The target was the Arrestin C-terminal-like domain-containing protein from Rotaria magnacalcarata.

Target sequence: MRPRLCRRNIEKTFVIPVQNSLRIAADRQVQDQKENQNIVSLRGYLENNVVVTGTTFTLHFEVDNPNGSTINKISTYLVQNRQFAASPKEQFIINEHKIKDPQRLQKNQVKDKIDFILPTTLPATCSYHPPSWLPVQDIDIDYYVLIQLHMNRSIEDIVLELPVIVTAVTEPTIDIPPSYESIFSTTQ

Starting nanobody, numbered sequentially along the chain: QVQLQESGGGLVQAGGSLRLSCAASGRTSRIRIMGWFRQAPGKEREFVAAIRWIIGTTYDADSVKGRFAISRDNAKNTVYLQMNSLKPEDTAVYYCAAKRGTSGARNLDEYDYWGQGTQVTVSS

Predicted structure:
């Protein structure tokens, strides 16, 4: 219903300073690491978690498995959450990738990278919670990468989340456009 | 915040079935795991089942494996516990719980939100 009004109109009033702060701190590396009871550890890493629709970003991950516990599969997902006002939240998997090859998974160390493609149609990250006296509803749209290490039945899976901030705004290239006379002088 | 509302409890004869529901409302976008715990009179609260919200992985306590099944309806922010082949020892207050973290699906100390509970009584 409100994709044209949603983030941009509401966001201009309240979110623009937040986006400007994110641009000022543009080197937004994020990482996380978890270990299970069998000393299997999973580390995930993004070089920059602020991404533009229509582009690709790369998830790096590393698994250390010194005791040779069985890993059945590694799954990675780009997840979108949407929630408007008091409506039930909607969650969508935008991309997913799975690694099931036993030869890759039986190694004591697995290092890999996964490229995620952002469709141009994705709404930008939005968090807007107006005062209750305004006739505007709450809006939450957020994204994260999820990495799941699927273990056997006796070992709990390891799941990491890395936050992703999606924007439609491309950082401007500082190119001076050609003048009108320059354009016309080159036409035939 | 997040509110959890259980429903579906009641009295049932041994061998019977019940289906519990738990609806989550409020700011639920950060919930990652929902689960069920139960507490019989005079006993500590114990893990029953949990489900990872997005990816659907489920966990069951050994005492209910094969008899109980957890499931979810993401569009309604609701989890269900289907309880079959009920025994008198399943009599307890059943609590819905939700957590924001991705680890410790079985660990009650790590759950952030709790419902008020619904009574399940299984008669002989």
């Amino acid at each position: 219903m409100r994709p044209r009004l949603c983030r941009r109109n509401i966001e201009k009033t309240f979110v623009i300073p937040v986006q400007n702060s994110l641009r000022i701190a543009a080197d937004r590396q994020v990482q996380d690491q978890k270990e299970n009871q069998n000393i299997v550890s999973l580390r995930g890493y993004l070089e920059n978690n602020v991404v533009v629709t229509g582009t690709t970003f790369t998830l790096h991950f590393e698994v250390d498995n010194p005791n040779g516990s069985t890993i059945n599969k590694i799954s990675t997902y780009l997840v979108q959450n949407r929630q408007f006002a008091a409506s039930p939240k909607e969650q969508f998997i935008i991309n997913e990738h799975k690694i099931k090859d036993p030869q890759r998974l039986q190694k004591n160390q697995v290092k890999d990278k996964i490229d995620f493609i952002l469709p141009t149609t994705l709404p930008a990250t939005c968090s807007y919670h107006p005062p209750s006296w305004l006739p505007v509803q709450d809006i939450d749209i957020d994204y994260y990468v999820l990495i799941q290490l699927h273990m056997n039945r006796s070992i709990e899976d390891i799941v990491l989340e890395l936050p992703v901030i999606v924007t439609a705004v491309t950082e401007p290239t500082i190119d001076i456009p050609p003048s009108y006379e320059s354009i016309f002088s080159t036409t035939q | 915040q997040v509110q959890l509302q259980e429903s579906g409890g009641g009295l049932v004869q041994a061998g019977g079935s019940l289906r519990l529901s738990c609806a989550a409302s409020g700011r639920t976008s950060r919930i990652r795991i929902m689960g069920w715990f139960r507490q019989a009179p005079g006993k500590e609260r114990e893990f029953v089942a949990a489900i990872r919200w997005i990816i659907g992985t489920t966990y069951d306590a050994d005492s209910v494996k094969g008899r109980f099944a957890i499931s979810r309806d993401n569009a309604k922010n609701t989890v269900y516990l289907q309880m079959n082949s009920l025994k008198p020892e399943d009599t307890a207050v059943y609590y819905c719980a939700a957590k924001r973290g991705t680890s410790g699906a079985r660990n009650l100390d790590e759950y952030d939100y709790w419902g008020q509970g619904t009574q399940v009584t299984v008669s002989s």

All structures here were modeled, and every effect on binding is a prediction drawn from them, not a measurement.

## Round 1: Ser29

The substitution p.Ser29Trp replaced a CDR1 serine whose backbone hydrogen-bonded to the target's Asn81 and Gln83. Predicted binding was essentially unchanged, so the starting design remained the incumbent. Tryptophan packed against target Gln83, Asp140 and Asp142 and hydrogen-bonded to Asp140, but losing the Asn81 bond may have offset this.

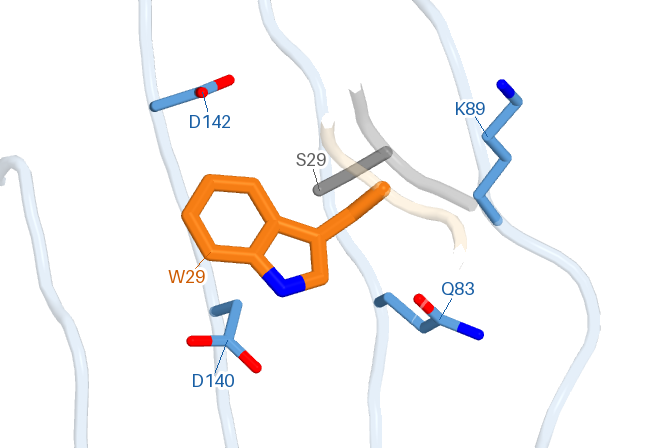
Position 29 in p.Ser29Trp, with the old side chain gray, the new one orange, and target Gln83, Lys89, Asp140 and Asp142 blue. Throughout, dashed lines are the polar contacts of just the one model drawn; the text counts only contacts that most of the models share.

## Round 2: Ile31

In CDR1, p.Ile31Glu changed a residue that bonded to target Lys89 through its backbone. The variant was expected to be a weaker binder and was dropped. It could not be placed reliably on the target. Although glutamate might seem to suit a nearby lysine, a hydrophobic side chain may be needed to shape this loop.

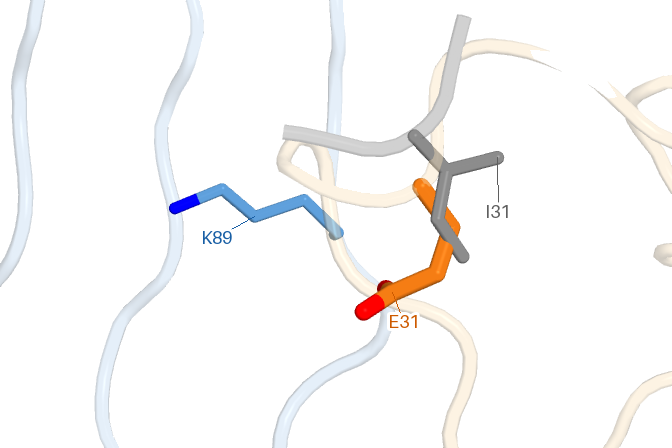
The site of p.Ile31Glu beside target Lys89.

## Round 3: Ser29 and Ser103

Next came p.Ser29His/p.Ser103Gly. Ser29 had backbone bonds to target Asn81 and Gln83, while Ser103 in CDR3 hydrogen-bonded to target Lys34. The pair gave a large predicted gain and became the incumbent. Histidine kept both backbone bonds and added packing against Gln83 and Asp140, whereas glycine only grazed Lys34. The extra packing or a more flexible CDR3 could be responsible.

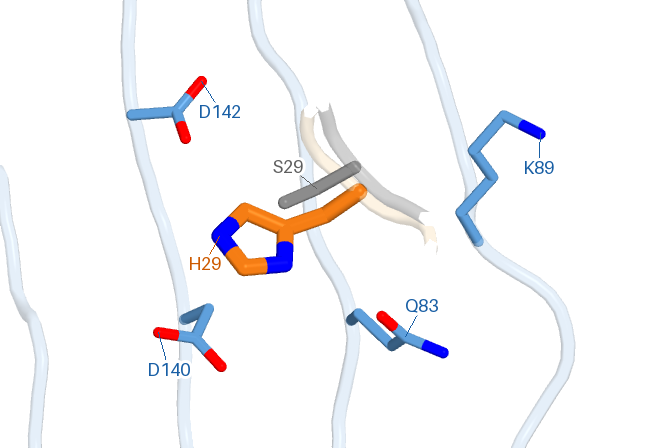
The p.Ser29His substitution with target Gln83, Lys89, Asp140 and Asp142.

## Round 4: Arg52

In CDR2, p.Arg52Trp removed an arginine that formed a salt bridge with target Asp157 and rested on Val159. The predicted effect was neutral, and the incumbent stayed. Tryptophan lay against target Leu146 and Val159, so hydrophobic contact apparently could stand in for the charge pair.

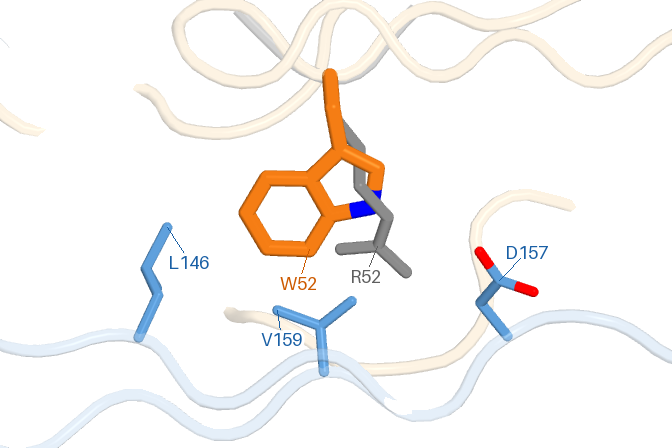
Position 52 in p.Arg52Trp, near target Leu146, Asp157 and Val159.

## Round 5: Arg27 and Ile54

The pair p.Arg27Asn/p.Ile54Val altered CDR1 and CDR2. Arg27 had contacted target His129 and formed salt bridges with Asp138 and Asp140; Ile54 sat on target Val79, Gln91 and Ile93. The variant was predicted to stabilize the complex and was carried forward. Asparagine made no lasting contact, and valine kept isoleucine's partners. The contacts do not explain the gain.

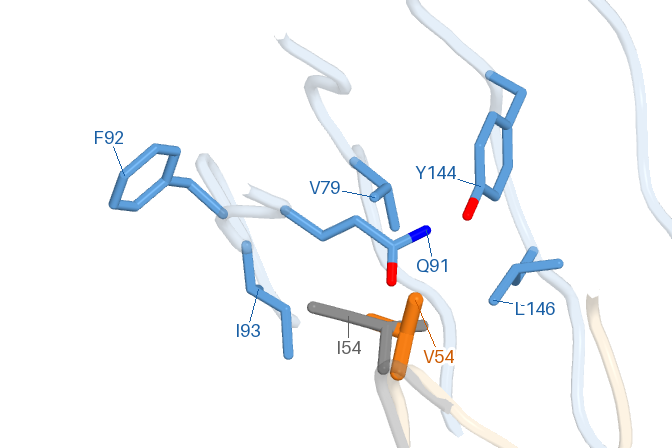
The p.Ile54Val substitution among target Val79, Gln91, Ile93 and Leu146.

## Round 6: Thr57

With p.Thr57Asp, CDR2 exchanged a threonine that hydrogen-bonded to target Gln148. A large predicted loss followed, and threonine was retained. No dependable binding arrangement emerged, possibly because the new negative charge would lie near the target's Asp157.

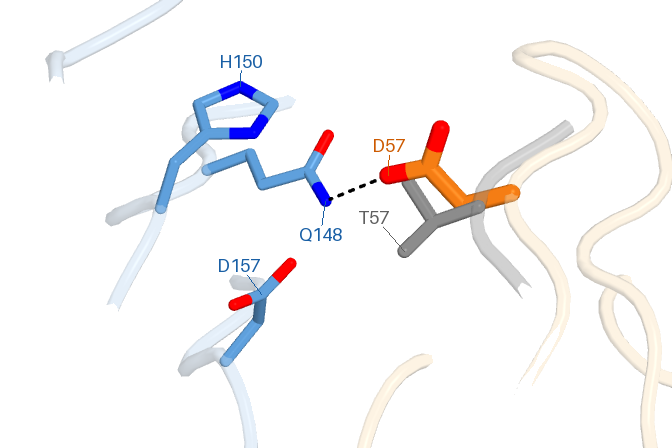
The site of p.Thr57Asp with target Gln148, His150 and Asp157.

## Round 7: Thr28 and Gly103

In p.Thr28Leu/p.Gly103Asp, the outgoing threonine had packed against target Lys89 and bonded to it through the backbone, while the glycine hardly reached target Lys34. The pair was predicted to destabilize the complex and was set aside. Leucine preserved the Lys89 contacts, and aspartate formed a salt bridge with Lys34. However, the binder's Arg52 switched from target Asp157 to Glu156, and its Tyr59 lost Asp157. That rearrangement may have outweighed the new bridge.

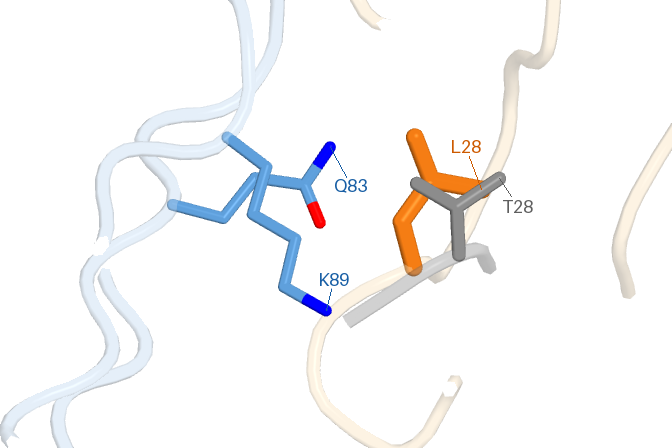
The p.Thr28Leu substitution beside target Gln83 and Lys89.

## Round 8: Trp53

The CDR2 substitution p.Trp53Asp replaced a ring that leaned on target Lys89 and Gln91 and hydrogen-bonded to the latter. This design was expected to be a stronger binder and took over as incumbent. Aspartate kept a Gln91 bond and formed a salt bridge with Lys89. The binder's Arg32 and Arg72 now also lay near that lysine, so a negative charge probably suited this positive neighborhood.

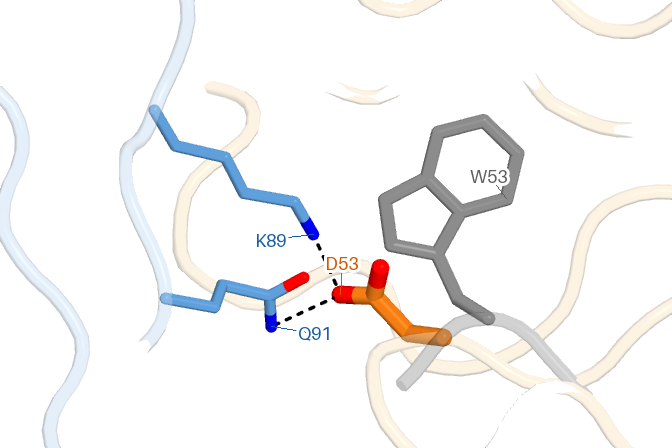
Position 53 in p.Trp53Asp, facing target Lys89 and Gln91.

## Round 9: Gly26 and Val54

The substitutions p.Gly26Gln/p.Val54Asn changed a CDR1 glycine with a backbone bond to target Gln83 and the valine covering target Val79, Gln91 and Ile93. They were predicted to destabilize the complex greatly and were discarded. The binder's placement became uncertain. Asparagine may suit that largely hydrophobic patch poorly, or the loop may need glycine's backbone freedom.

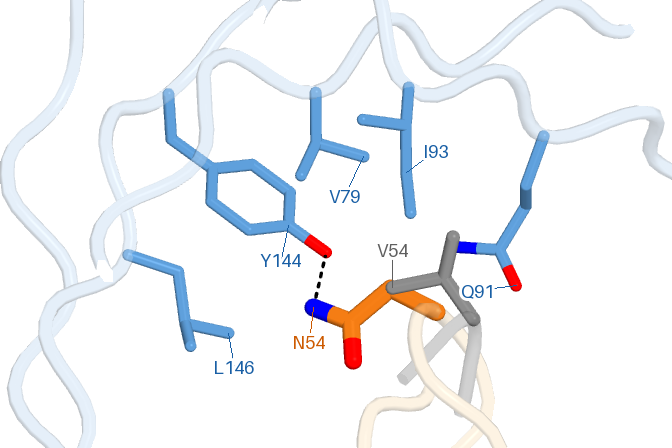
The site of p.Val54Asn with target Val79, Gln91 and Ile93.

## Round 10: Val54

Alone, p.Val54Tyr put an aromatic ring where valine met target Val79, Gln91 and Ile93. The predicted loss was large, leaving the incumbent in place. Again no trustworthy arrangement was found, which suggests that tyrosine was too bulky for the space.

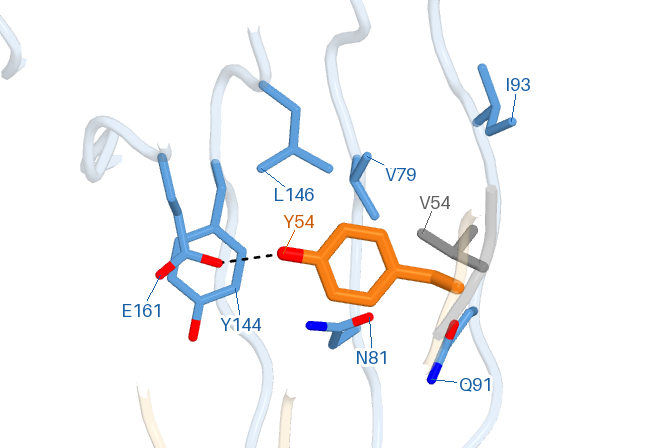
The site of p.Val54Tyr among target Val79, Gln91, Ile93 and Tyr144.

## Round 11: Gly26 and Val54

With p.Gly26Thr/p.Val54Ser, the glycine bonded to target Gln83 and the valine on target Val79, Gln91 and Ile93 both became hydroxyl-bearing residues. The variant was expected to be a much weaker binder and was not kept. Threonine touched target Ala86 but lost the Gln83 bond. Serine gained a backbone bond to Gln91 but no longer reached Ile93. Either loss could have mattered.

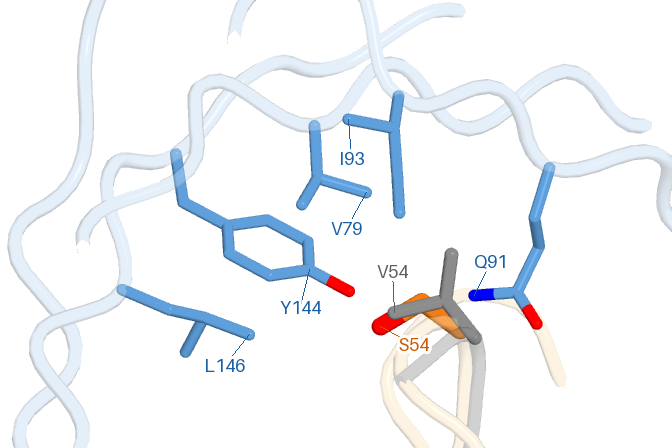
The p.Val54Ser substitution near target Val79, Gln91 and Ile93.

## Round 12: Ile55

In CDR2, p.Ile55Val shortened a side chain that spanned target Tyr77 and Leu146. The result was a predicted loss, so isoleucine stayed. Valine reached only Tyr77. The binder's Val54 picked up Leu146, but the missing carbon probably left this hydrophobic surface less well covered.

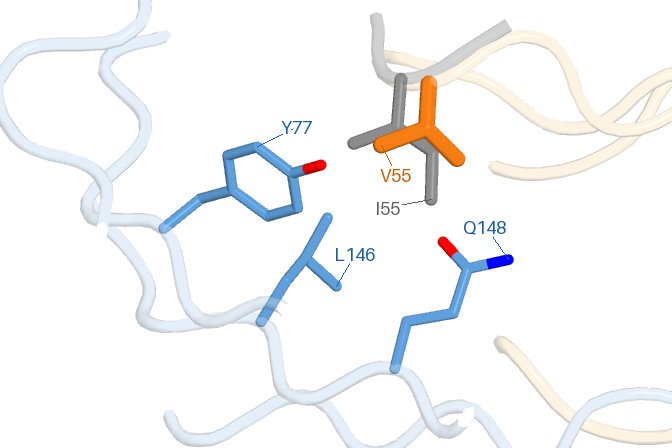
Position 55 in p.Ile55Val, with target Tyr77, Leu146 and Gln148.

## Round 13: Asn27 and Ile55

The pair p.Asn27Ala/p.Ile55Tyr replaced an asparagine that brushed target Gln83 and Asp140 and the isoleucine on target Tyr77 and Leu146. It was predicted to destabilize the complex substantially and went no further. Alanine made little contact, while tyrosine kept Tyr77 but traded Leu146 for target Lys98. The binder's Val54 lost target Gln91, and its Thr28 lost a backbone bond to Lys89, so the ring may have displaced the loops.

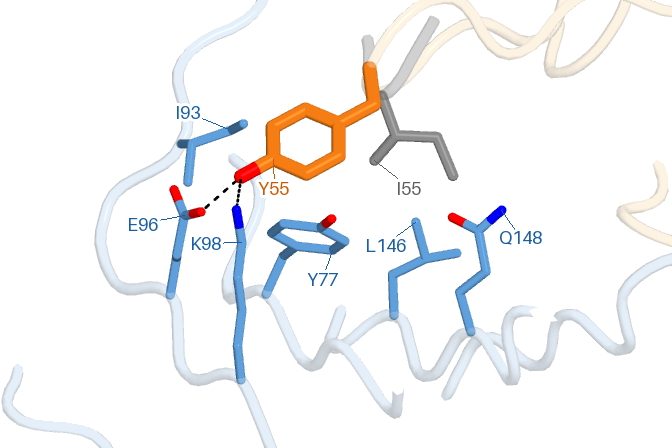
The p.Ile55Tyr substitution near target Tyr77, Lys98 and Leu146.

## Round 14: His29 and Val54

Before p.His29Ser/p.Val54Leu, histidine bonded to target Asn81 and Gln83 and packed against Gln83 and Asp140, while valine occupied the target's Val79, Gln91 and Ile93 patch. The change brought a large predicted loss, and the incumbent stood. Serine kept the backbone bonds but lost the Gln83 packing. Leucine retained valine's partners, yet the binder's Arg52 and Tyr59 lost target Asp157. Reduced CDR1 packing or leucine's different branching could be the cause.

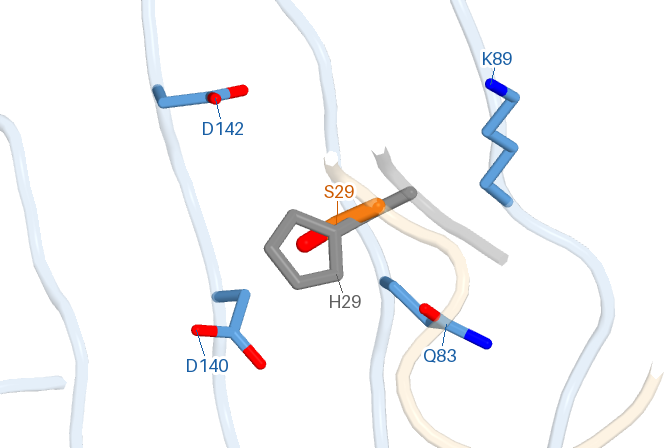
The p.His29Ser substitution with target Gln83, Lys89, Asp140 and Asp142.

## Round 15: Gly26 and Arg106

In p.Gly26Trp/p.Arg106Trp, tryptophans replaced the glycine bonded to target Gln83 and a CDR3 arginine that scarcely met target Glu156. This variant was expected to be a far weaker binder and was dropped. Trp106 lay along target Arg153 to Glu156, but Trp26 found no stable partner. The binder shifted, and its Thr28 and His29 lost bonds to target Gln83 and Asn81, respectively, probably costing more than the new packing supplied.

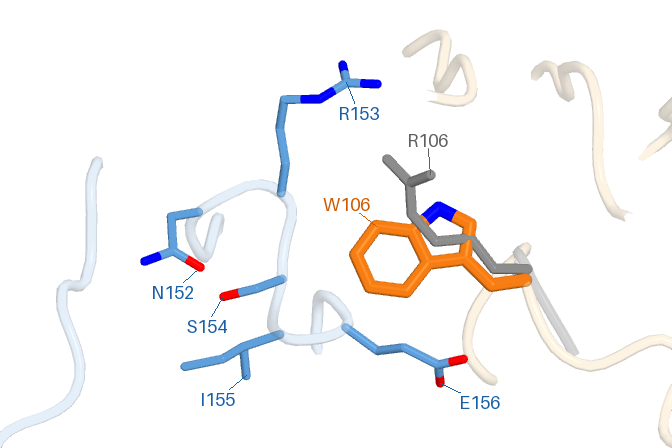
The p.Arg106Trp substitution beside target Arg153, Ser154, Ile155 and Glu156, with the old binder laid onto the new pose.

## Round 16: Asn27 and Arg52

The substitutions p.Asn27Arg/p.Arg52Tyr changed the asparagine skimming target Gln83 and Asp140 and the arginine contacting target Asp157 and Val159. Together they were predicted to stabilize the complex, making a new incumbent. The restored Arg27 packed against and hydrogen-bonded to target His129. Tyr52 kept Val159 without the salt bridge, while the binder's Tyr59 settled against target Glu156 and the Asp157 backbone. Either region may have contributed, though an earlier gain had accompanied the removal of Arg27.

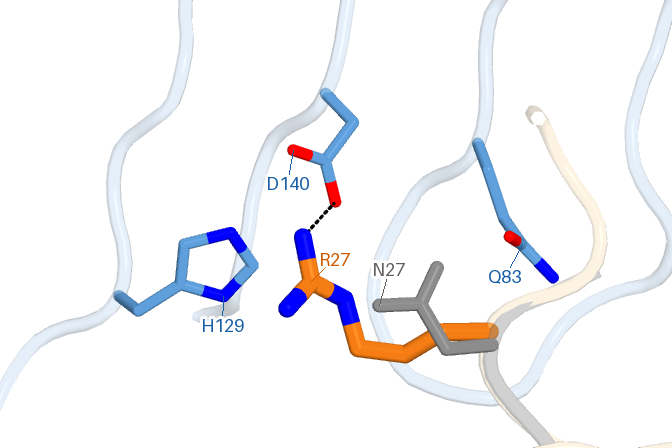
The p.Asn27Arg substitution with target Gln83, His129 and Asp140.

## Round 17: His29 and Ile31

In p.His29Gln/p.Ile31Val, the outgoing histidine had backbone bonds to target Asn81 and Gln83 and rested on Asp140; the isoleucine's backbone bonded to target Lys89. Predicted binding stayed about level, so the incumbent was retained. Glutamine exchanged the Gln83 bond for one to target Asp142, plausibly an even trade, and valine preserved the Lys89 bond.

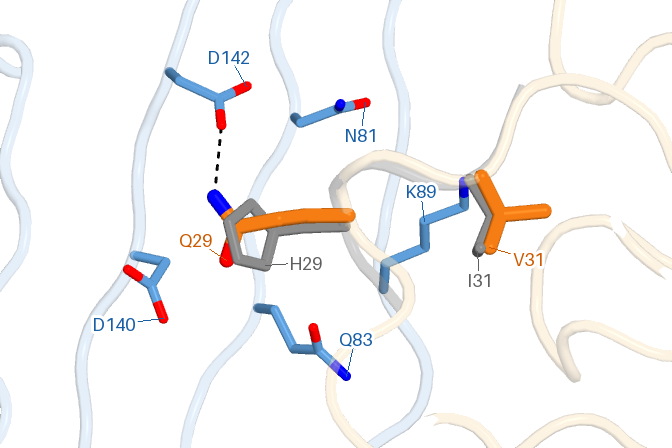
The p.His29Gln/p.Ile31Val pair near target Asn81, Gln83, Lys89, Asp140 and Asp142.

## The resulting design

The best design came from round 16 and carried p.Ser29His/p.Arg52Tyr/p.Trp53Asp/p.Ile54Val/p.Ser103Gly. It was expected to be a much stronger binder than the start, and its interface was modeled with confidence.

Final sequence: QVQLQESGGGLVQAGGSLRLSCAASGRTHRIRIMGWFRQAPGKEREFVAAIYDVIGTTYDADSVKGRFAISRDNAKNTVYLQMNSLKPEDTAVYYCAAKRGTGGARNLDEYDYWGQGTQVTVSS

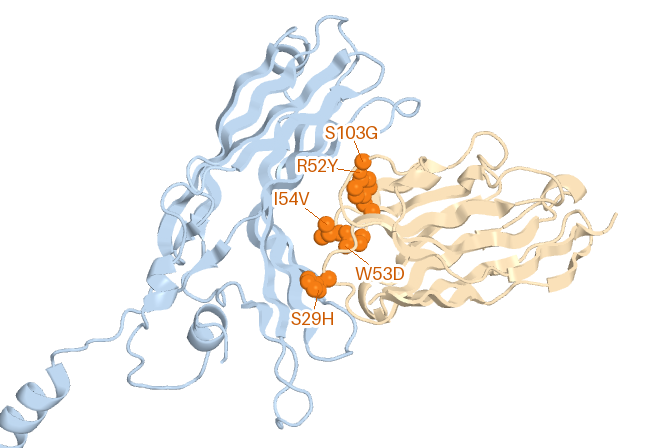
The final complex, with the target pale blue, the binder pale orange, and side chains that differ from the start as orange spheres.

## What this target wants

The predictions favored a CDR1 whose backbone, at binder positions 26, 28, 29 and 31, bonded to target Asn81, Gln83 and Lys89. Every variant lacking Gly26 fared much worse, although each carried another substitution. Histidine served at 29, with some latitude, and position 31 appeared to need a branched hydrophobic residue rather than an acid.

In CDR2, the models favored aspartate at 53 opposite target Lys89, compact valine at 54 on target Val79 and Ile93, isoleucine at 55 against target Tyr77, and threonine at 57 for target Gln148. Position 52 accepted aromatic rings over target Val159. The binder's Arg32 paired with target Glu161, and its Thr102 held target Lys34 and Val159, though neither was varied.

The predictions argued against bulk at 54, shortening at 55 and negative charge at 57. Paired substitutions also cast doubt on polar residues or leucine at 54 and on a ring at 55. New contacts generally brought no predicted gain when established ones were lost around them, unless the exchange suited the local chemistry, as aspartate appeared to at 53.